Interviewer: What is the target, and where does the binder sit?

Designer: It is a bacterial DUF2442 domain-containing protein. A nanobody is modelled against a patch of strands and loops, with hydrophobic side chains bordered by charged ones. Every structure and verdict here comes from prediction, not from measured binding.

Interviewer: The target sequence is: MYWDVKTVKPLPDFRIYVEIEDGRKGIFDLKPYLDHGVFRELRDVHYFNRVGIVFGAITWPNEQDIAPETLLSEMLPVESTTPNPAPRCPPVMLTAEIVSARSSPAS

The starting nanobody is: EVQLVESGGGLVQPGGSLTLSCAASGSISSYFMMAWYRQAPGKKRELVAGIFRKGRIGYMDSVKGRFTISRDNAKNSVYLQMNSLRAEDTAVYYCTADNEPPLDELGADYWGQGTLVTVSS

How do they meet?

Designer: Numbering runs sequentially along each chain, not by an antibody scheme. The binder's Phe32, Met33 and Phe52 gather around target Val54, and its framework Leu47 rests on target Phe55. CDR2 faces target Glu63, while CDR3 pairs with the backbone of target Ile53. Each step mutates the baseline, the best nanobody so far.

Interviewer: In CDR3, Leu103 grazes target Lys6, Val51 and Ile53. Does p.Leu103Gln improve, impair or maintain binding?

Designer: It likely improves predicted binding, and becomes the baseline. The pose shifts, and Gln103 pairs backbones with target Val8 while hydrogen bonding to the backbone of target Val51. Its amide probably satisfies a polar group that leucine cannot.

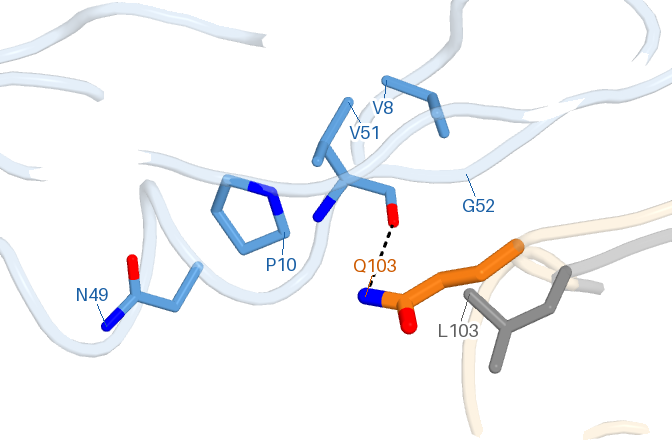
The site of p.Leu103Gln, old side chain gray and new orange, with target Val8, Val51 and neighbors in blue. Dashes in these pictures mark polar contacts in a single prediction; the text goes by what most predictions agree on, which may be fewer bonds.

Interviewer: Met33 in CDR1 touches target Val54. In CDR2, Phe52 touches target Val54 and Glu63, and Tyr59 brushes target Phe55. How does p.Met33Val/p.Phe52Val/p.Tyr59Phe/p.Gln103Trp, which also replaces that bonded glutamine, change affinity?

Designer: Predicted affinity falls sharply, and no reliable pose emerges. Smaller valines may leave gaps around target Val54, and tryptophan lacks the amide, but the causes are inseparable.

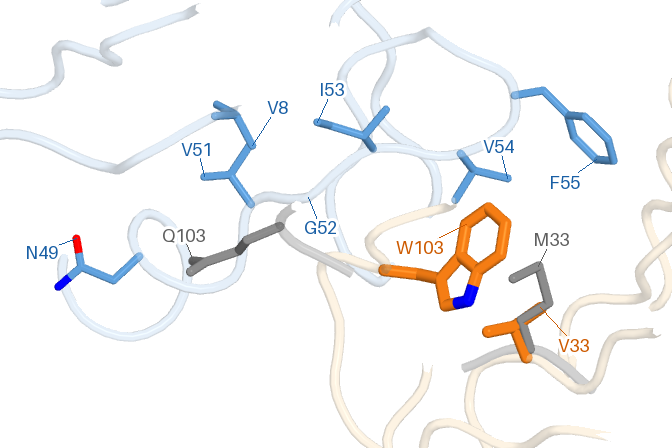
The mutations p.Gln103Trp/p.Met33Val overlaid on the earlier pose, with target Val8, Val51 and Val54.

Interviewer: Next, p.Met33Tyr/p.Phe52Asn/p.Tyr59Val/p.Pro101Ile revisits three of those positions, plus CDR3's Pro101, which nestles against target Gly52, Thr59, Trp60 and Pro61. True or false: binding changes very little.

Designer: False; modelled binding deteriorates greatly, with no dependable placement. Losing proline's rigidity or phenylalanine's hydrophobic ring could each contribute.

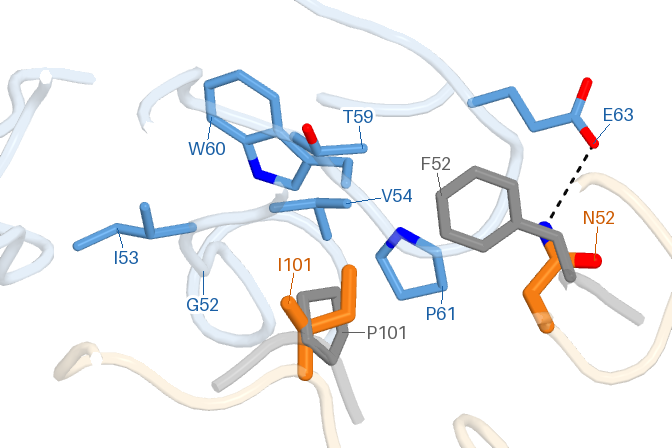
The mutations p.Pro101Ile/p.Phe52Asn, with target Val54, Trp60, Pro61 and Glu63.

Interviewer: Met33 leans on target Val54, and CDR2's Gly58 hardly reaches target Phe55. What is your estimate for p.Met33Leu/p.Gly58Asn?

Designer: It likely maintains predicted binding, so the baseline stays. In a shifted pose, Leu33 keeps the contact with target Val54 and Asn58 settles against target Phe55. Leucine seems a reasonable hydrophobic substitute, but the added contact brings no evident gain.

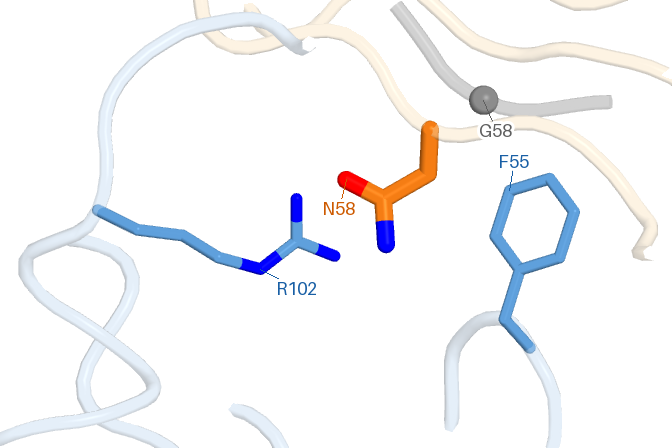
The mutation p.Gly58Asn, with target Phe55 and Arg102.

Interviewer: CDR1's Phe32 covers target Val54, Thr59 and Pro61, sharing the last two with binder Pro101. CDR3's Glu105 sits near the like-charged target Glu21. How does p.Phe32Leu/p.Pro101Asp/p.Glu105Asp change affinity?

Designer: Computed affinity drops steeply, and the pose becomes uncertain. Burying a charge in proline's place is plausibly costly, though the lost aromatic ring may matter too.

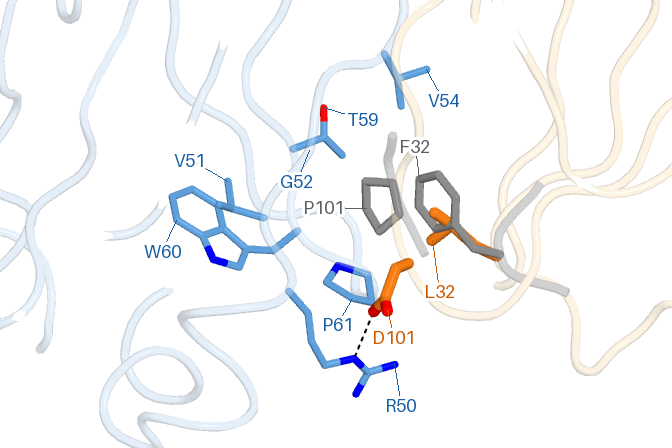
The mutations p.Pro101Asp/p.Phe32Leu, with target Val54, Thr59, Trp60 and Pro61.

Interviewer: CDR2's Arg56 forms salt bridges with target Glu63 and Asp65, beside Phe52 on target Val54. True or false: p.Phe52His/p.Arg56Ser/p.Tyr59Arg/p.Glu105Asp makes little difference.

Designer: False; predicted binding is far weaker. The pose moves, His52 leaves target Val54, and Ser56 offers only a hydrogen bond to target Glu63. Arg59 still skims target Phe55, and Asp105 still faces target Glu21. Lost packing and charge pairing probably outweigh Gln103's new packing against target Val8.

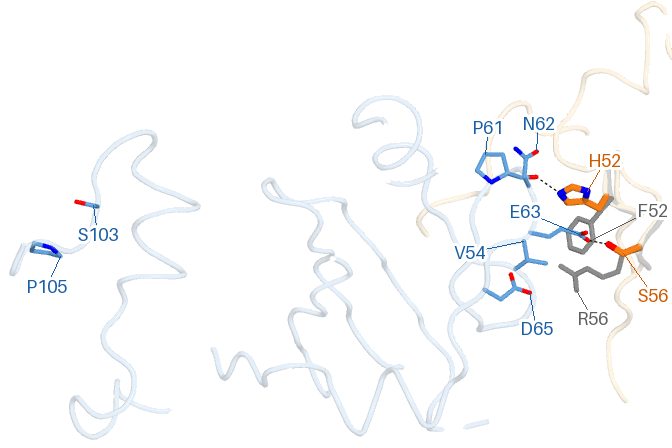
The mutations p.Phe52His/p.Arg56Ser, with target Val54, Glu63 and Asp65.

Interviewer: Back to Gly58, just within reach of target Phe55. Does p.Gly58Phe improve, impair or maintain binding?

Designer: It likely impairs modelled binding. The two rings meet and Arg56 gains a hydrogen bond to the backbone of target Glu63, but the pose shifts and CDR3's Glu100 loses its packing against target Arg50. Accommodating the bulky ring may cost more than it returns.

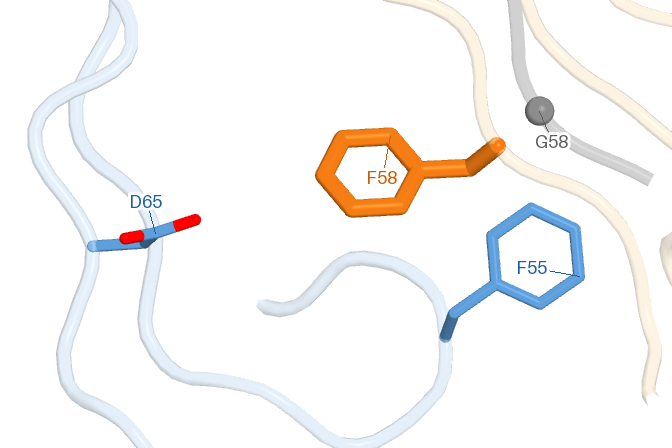
The mutation p.Gly58Phe, with target Phe55 and Asp65.

Interviewer: How does p.Arg56Ala alone change affinity, given that arginine's bridges to target Glu63 and Asp65?

Designer: It probably lowers predicted affinity. The pose shifts, and Ala56 scarcely reaches target Glu63. This single mutation suggests that the acidic patch favors a long, positive side chain.

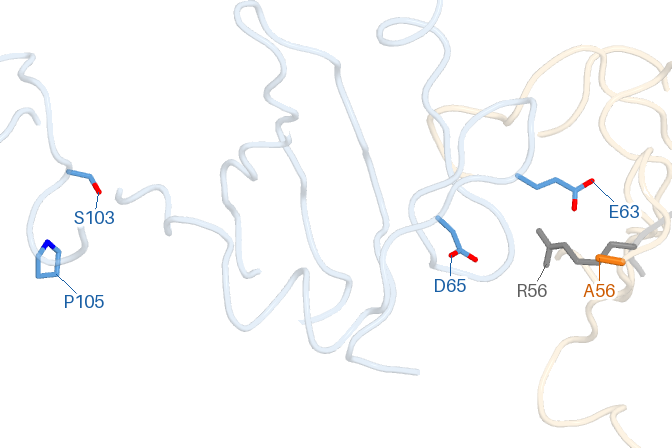
The mutation p.Arg56Ala, with target Glu63 and Asp65.

Interviewer: CDR2's Arg53 hydrogen bonds to target Asn62, and Gln103 to target Val8 and Val51. True or false: p.Arg53Thr/p.Gln103Tyr changes little.

Designer: False; computed binding deteriorates badly. In the altered pose, Thr53 has no lasting contact, and Tyr103 keeps the backbone pairing with target Val8 but lacks the bond to target Val51. Either loss could matter, even though Glu105 moves away from target Glu21.

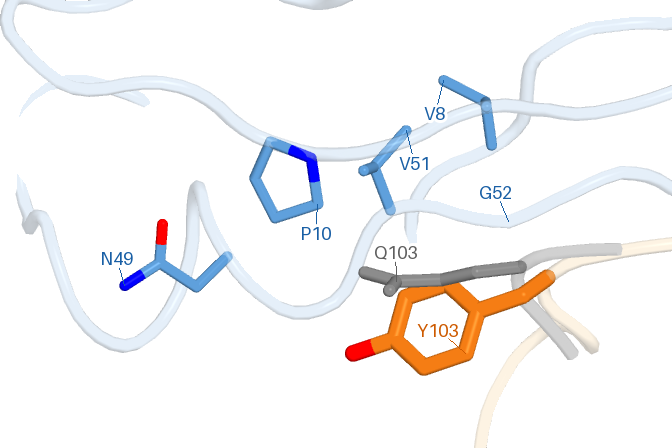
The mutation p.Gln103Tyr, with target Val8 and Val51.

Interviewer: CDR2's Lys54 lies against target Glu63, Tyr59 brushes target Phe55, and Glu100 forms a salt bridge with target Arg50. Your estimate for p.Lys54Tyr/p.Tyr59Ile/p.Glu100Gln?

Designer: It likely impairs predicted binding. Tyr54 only grazes target Asn62, and Ile59 remains marginal. Gln100 still touches target Arg50, and binder Asn99 gains a backbone hydrogen bond to it, but the salt bridge is gone, which may explain part of the decline.

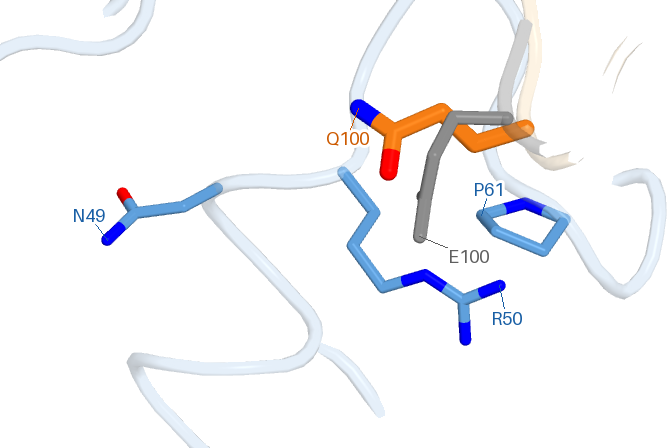
The mutation p.Glu100Gln, with target Asn49, Arg50 and Pro61.

Interviewer: With Met33 on target Val54 and Gln103 bonded to target Val8 and Val51, how does p.Met33Val/p.Gln103Met change affinity?

Designer: Expected affinity is much lower, with no trustworthy pose. Methionine approximates glutamine's size without its hydrogen bond donor, but the shorter Val33 could equally be responsible.

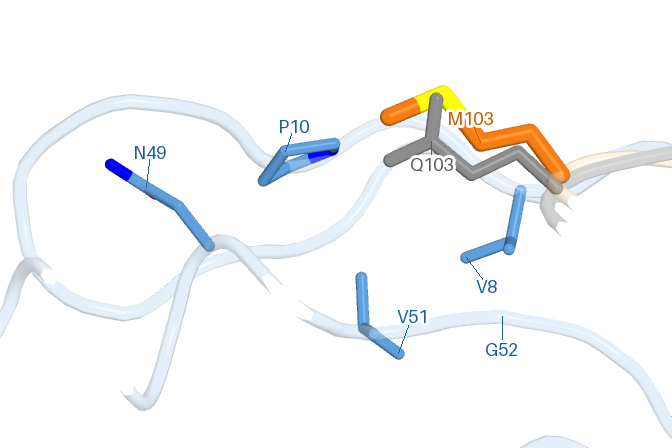
The mutation p.Gln103Met, with target Val8 and Val51.

Interviewer: Lys54 rests on target Glu63, and CDR3's Pro102 pairs backbones with target Ile53. True or false: p.Lys54Ser/p.Pro102Lys leaves binding much the same.

Designer: False; predicted binding improves, and both join the baseline. Ser54 hydrogen bonds to target Glu63 through backbone and side chain, while Lys102 preserves the backbone pairing. As the pose adjusts, Gln103 gains packing against target Val8 and Glu100 loses packing against target Arg50. A small hydroxyl may suit the carboxylate, though neither mutation is tested alone.

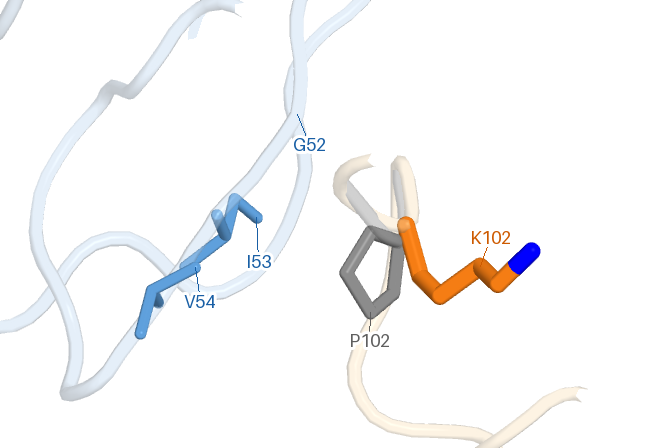
The mutation p.Pro102Lys, with target Gly52, Ile53 and Val54.

Interviewer: Phe52 contacts target Val54 and Glu63, and Pro101 sits against target Gly52 and Thr59 through Pro61. Does p.Phe52Tyr/p.Pro101Tyr improve, impair or maintain binding?

Designer: It likely impairs modelled binding severely, leaving no convincing pose. Tyrosine may be too large for proline's niche, or the added hydroxyl at binder position 52 may fit poorly.

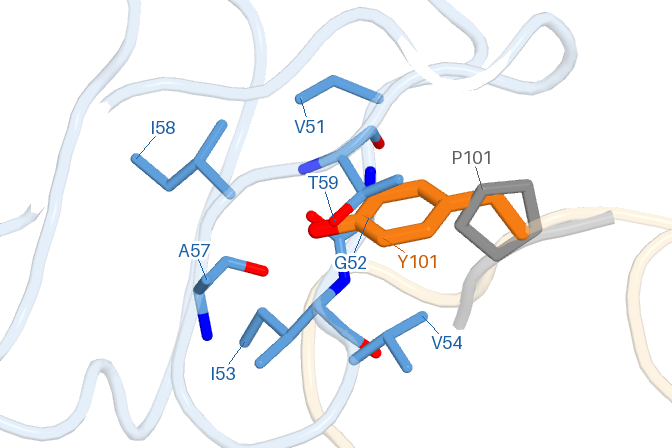
The mutation p.Pro101Tyr overlaid on the earlier pose, with target Gly52, Val54 and Thr59.

Interviewer: Met33 touches target Val54, Gly58 skims target Phe55 and Ser103, Glu105 faces target Glu21, and neighboring Leu106 has no stable contact. How does p.Met33Leu/p.Gly58Asn/p.Glu105Lys/p.Leu106Gly change affinity?

Designer: It probably raises predicted affinity, and all four enter the baseline. Lys105 forms salt bridges with target Asp4 and Glu21 and pairs backbones with target Lys6, while binder Asp104 hydrogen bonds to target Thr7. Leu33 only grazes target Val54, Asn58 meets target Phe55, and Gly106 stays unengaged. The first two mutations were neutral together earlier, so turning repulsion into attraction is a plausible cause, perhaps helped by glycine's flexibility.

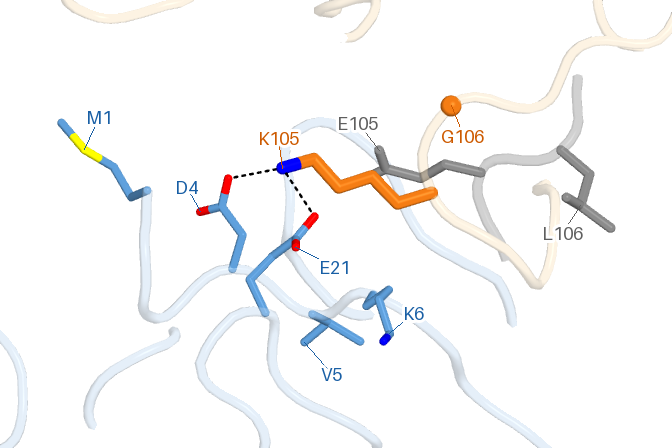
The mutations p.Glu105Lys/p.Leu106Gly, with target Asp4, Lys6 and Glu21.

Interviewer: CDR2's Ile57 makes no consistent target contact. True or false: p.Ile57Thr changes binding very little.

Designer: True, by prediction, and the baseline stays. Thr57 finds no steady partner either, which probably explains the result.

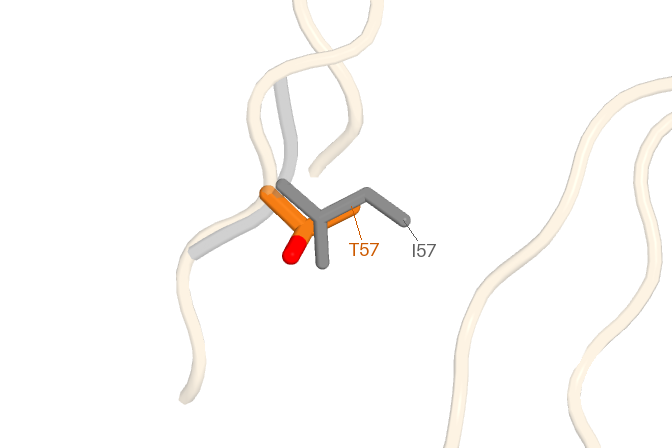
The mutation p.Ile57Thr, with no target residue close enough to draw.

Interviewer: CDR1's Met34, CDR2's Ile57 and CDR3's Gly107 all lack steady target contacts. Your estimate for p.Met34Val/p.Ile57Thr/p.Gly107Ser?

Designer: It likely improves computed binding, and becomes the baseline. Thr57's backbone hydrogen bonds to target Ser104, Leu33 settles onto target Val54, and Lys105 presses against target Asp4. Val34 and Ser107 of the binder remain unengaged, so contacts don't explain their role; they may alter loop shape.

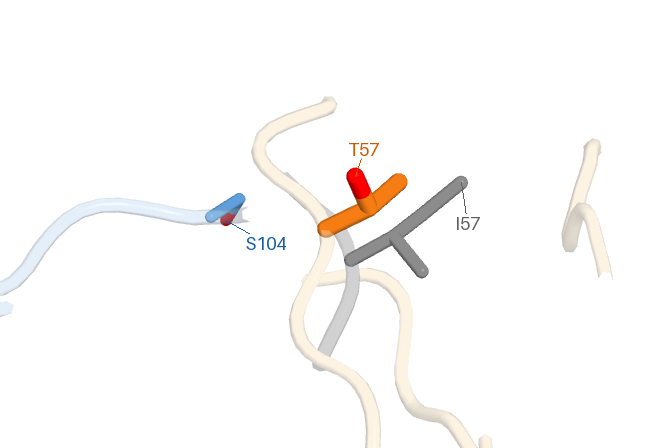
The mutation p.Ile57Thr, with target Ser104.

Interviewer: Which design is best overall?

Designer: That one, with a confidently modelled interface and far better predicted binding than the start. It carries p.Met33Leu/p.Met34Val/p.Lys54Ser/p.Ile57Thr/p.Gly58Asn/p.Pro102Lys/p.Leu103Gln/p.Glu105Lys/p.Leu106Gly/p.Gly107Ser.

Its sequence is: EVQLVESGGGLVQPGGSLTLSCAASGSISSYFLVAWYRQAPGKKRELVAGIFRSGRTNYMDSVKGRFTISRDNAKNSVYLQMNSLRAEDTAVYYCTADNEPKQDKGSADYWGQGTLVTVSS

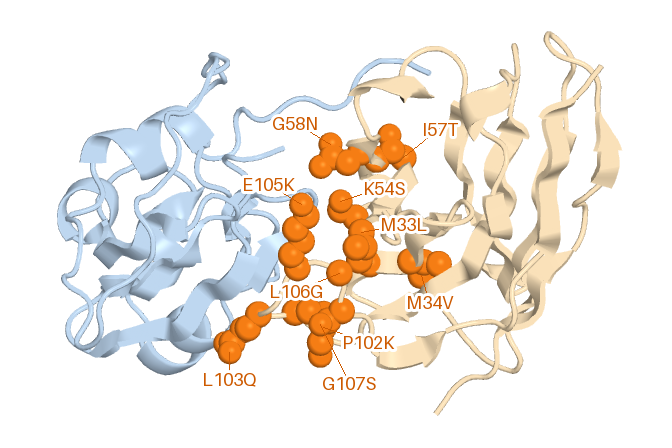
The final complex, target pale blue and binder pale orange, with side chains that differ from the start as orange spheres.

Interviewer: What does this target want from a binder?

Designer: The predictions favor a hydrophobic center, with binder Phe32, Leu33 and Phe52 around target Val54 and compact Pro101 against target Trp60 and Pro61. Alongside it, CDR3 positions 102, 103 and 105 pair with the target's backbone, and Gln103's amide reaches target Val51. At the rim, they favor complementary partners: Arg56 and Ser54 for target Glu63, Glu100 for target Arg50, and Lys105 for target Asp4 and Glu21.

They disfavor stripping Arg56's charge or putting a bulky ring at binder position 58. Every variant replacing Phe32, Phe52, Pro101 or Gln103 also fares far worse, so those are best kept, though each is replaced only alongside other mutations.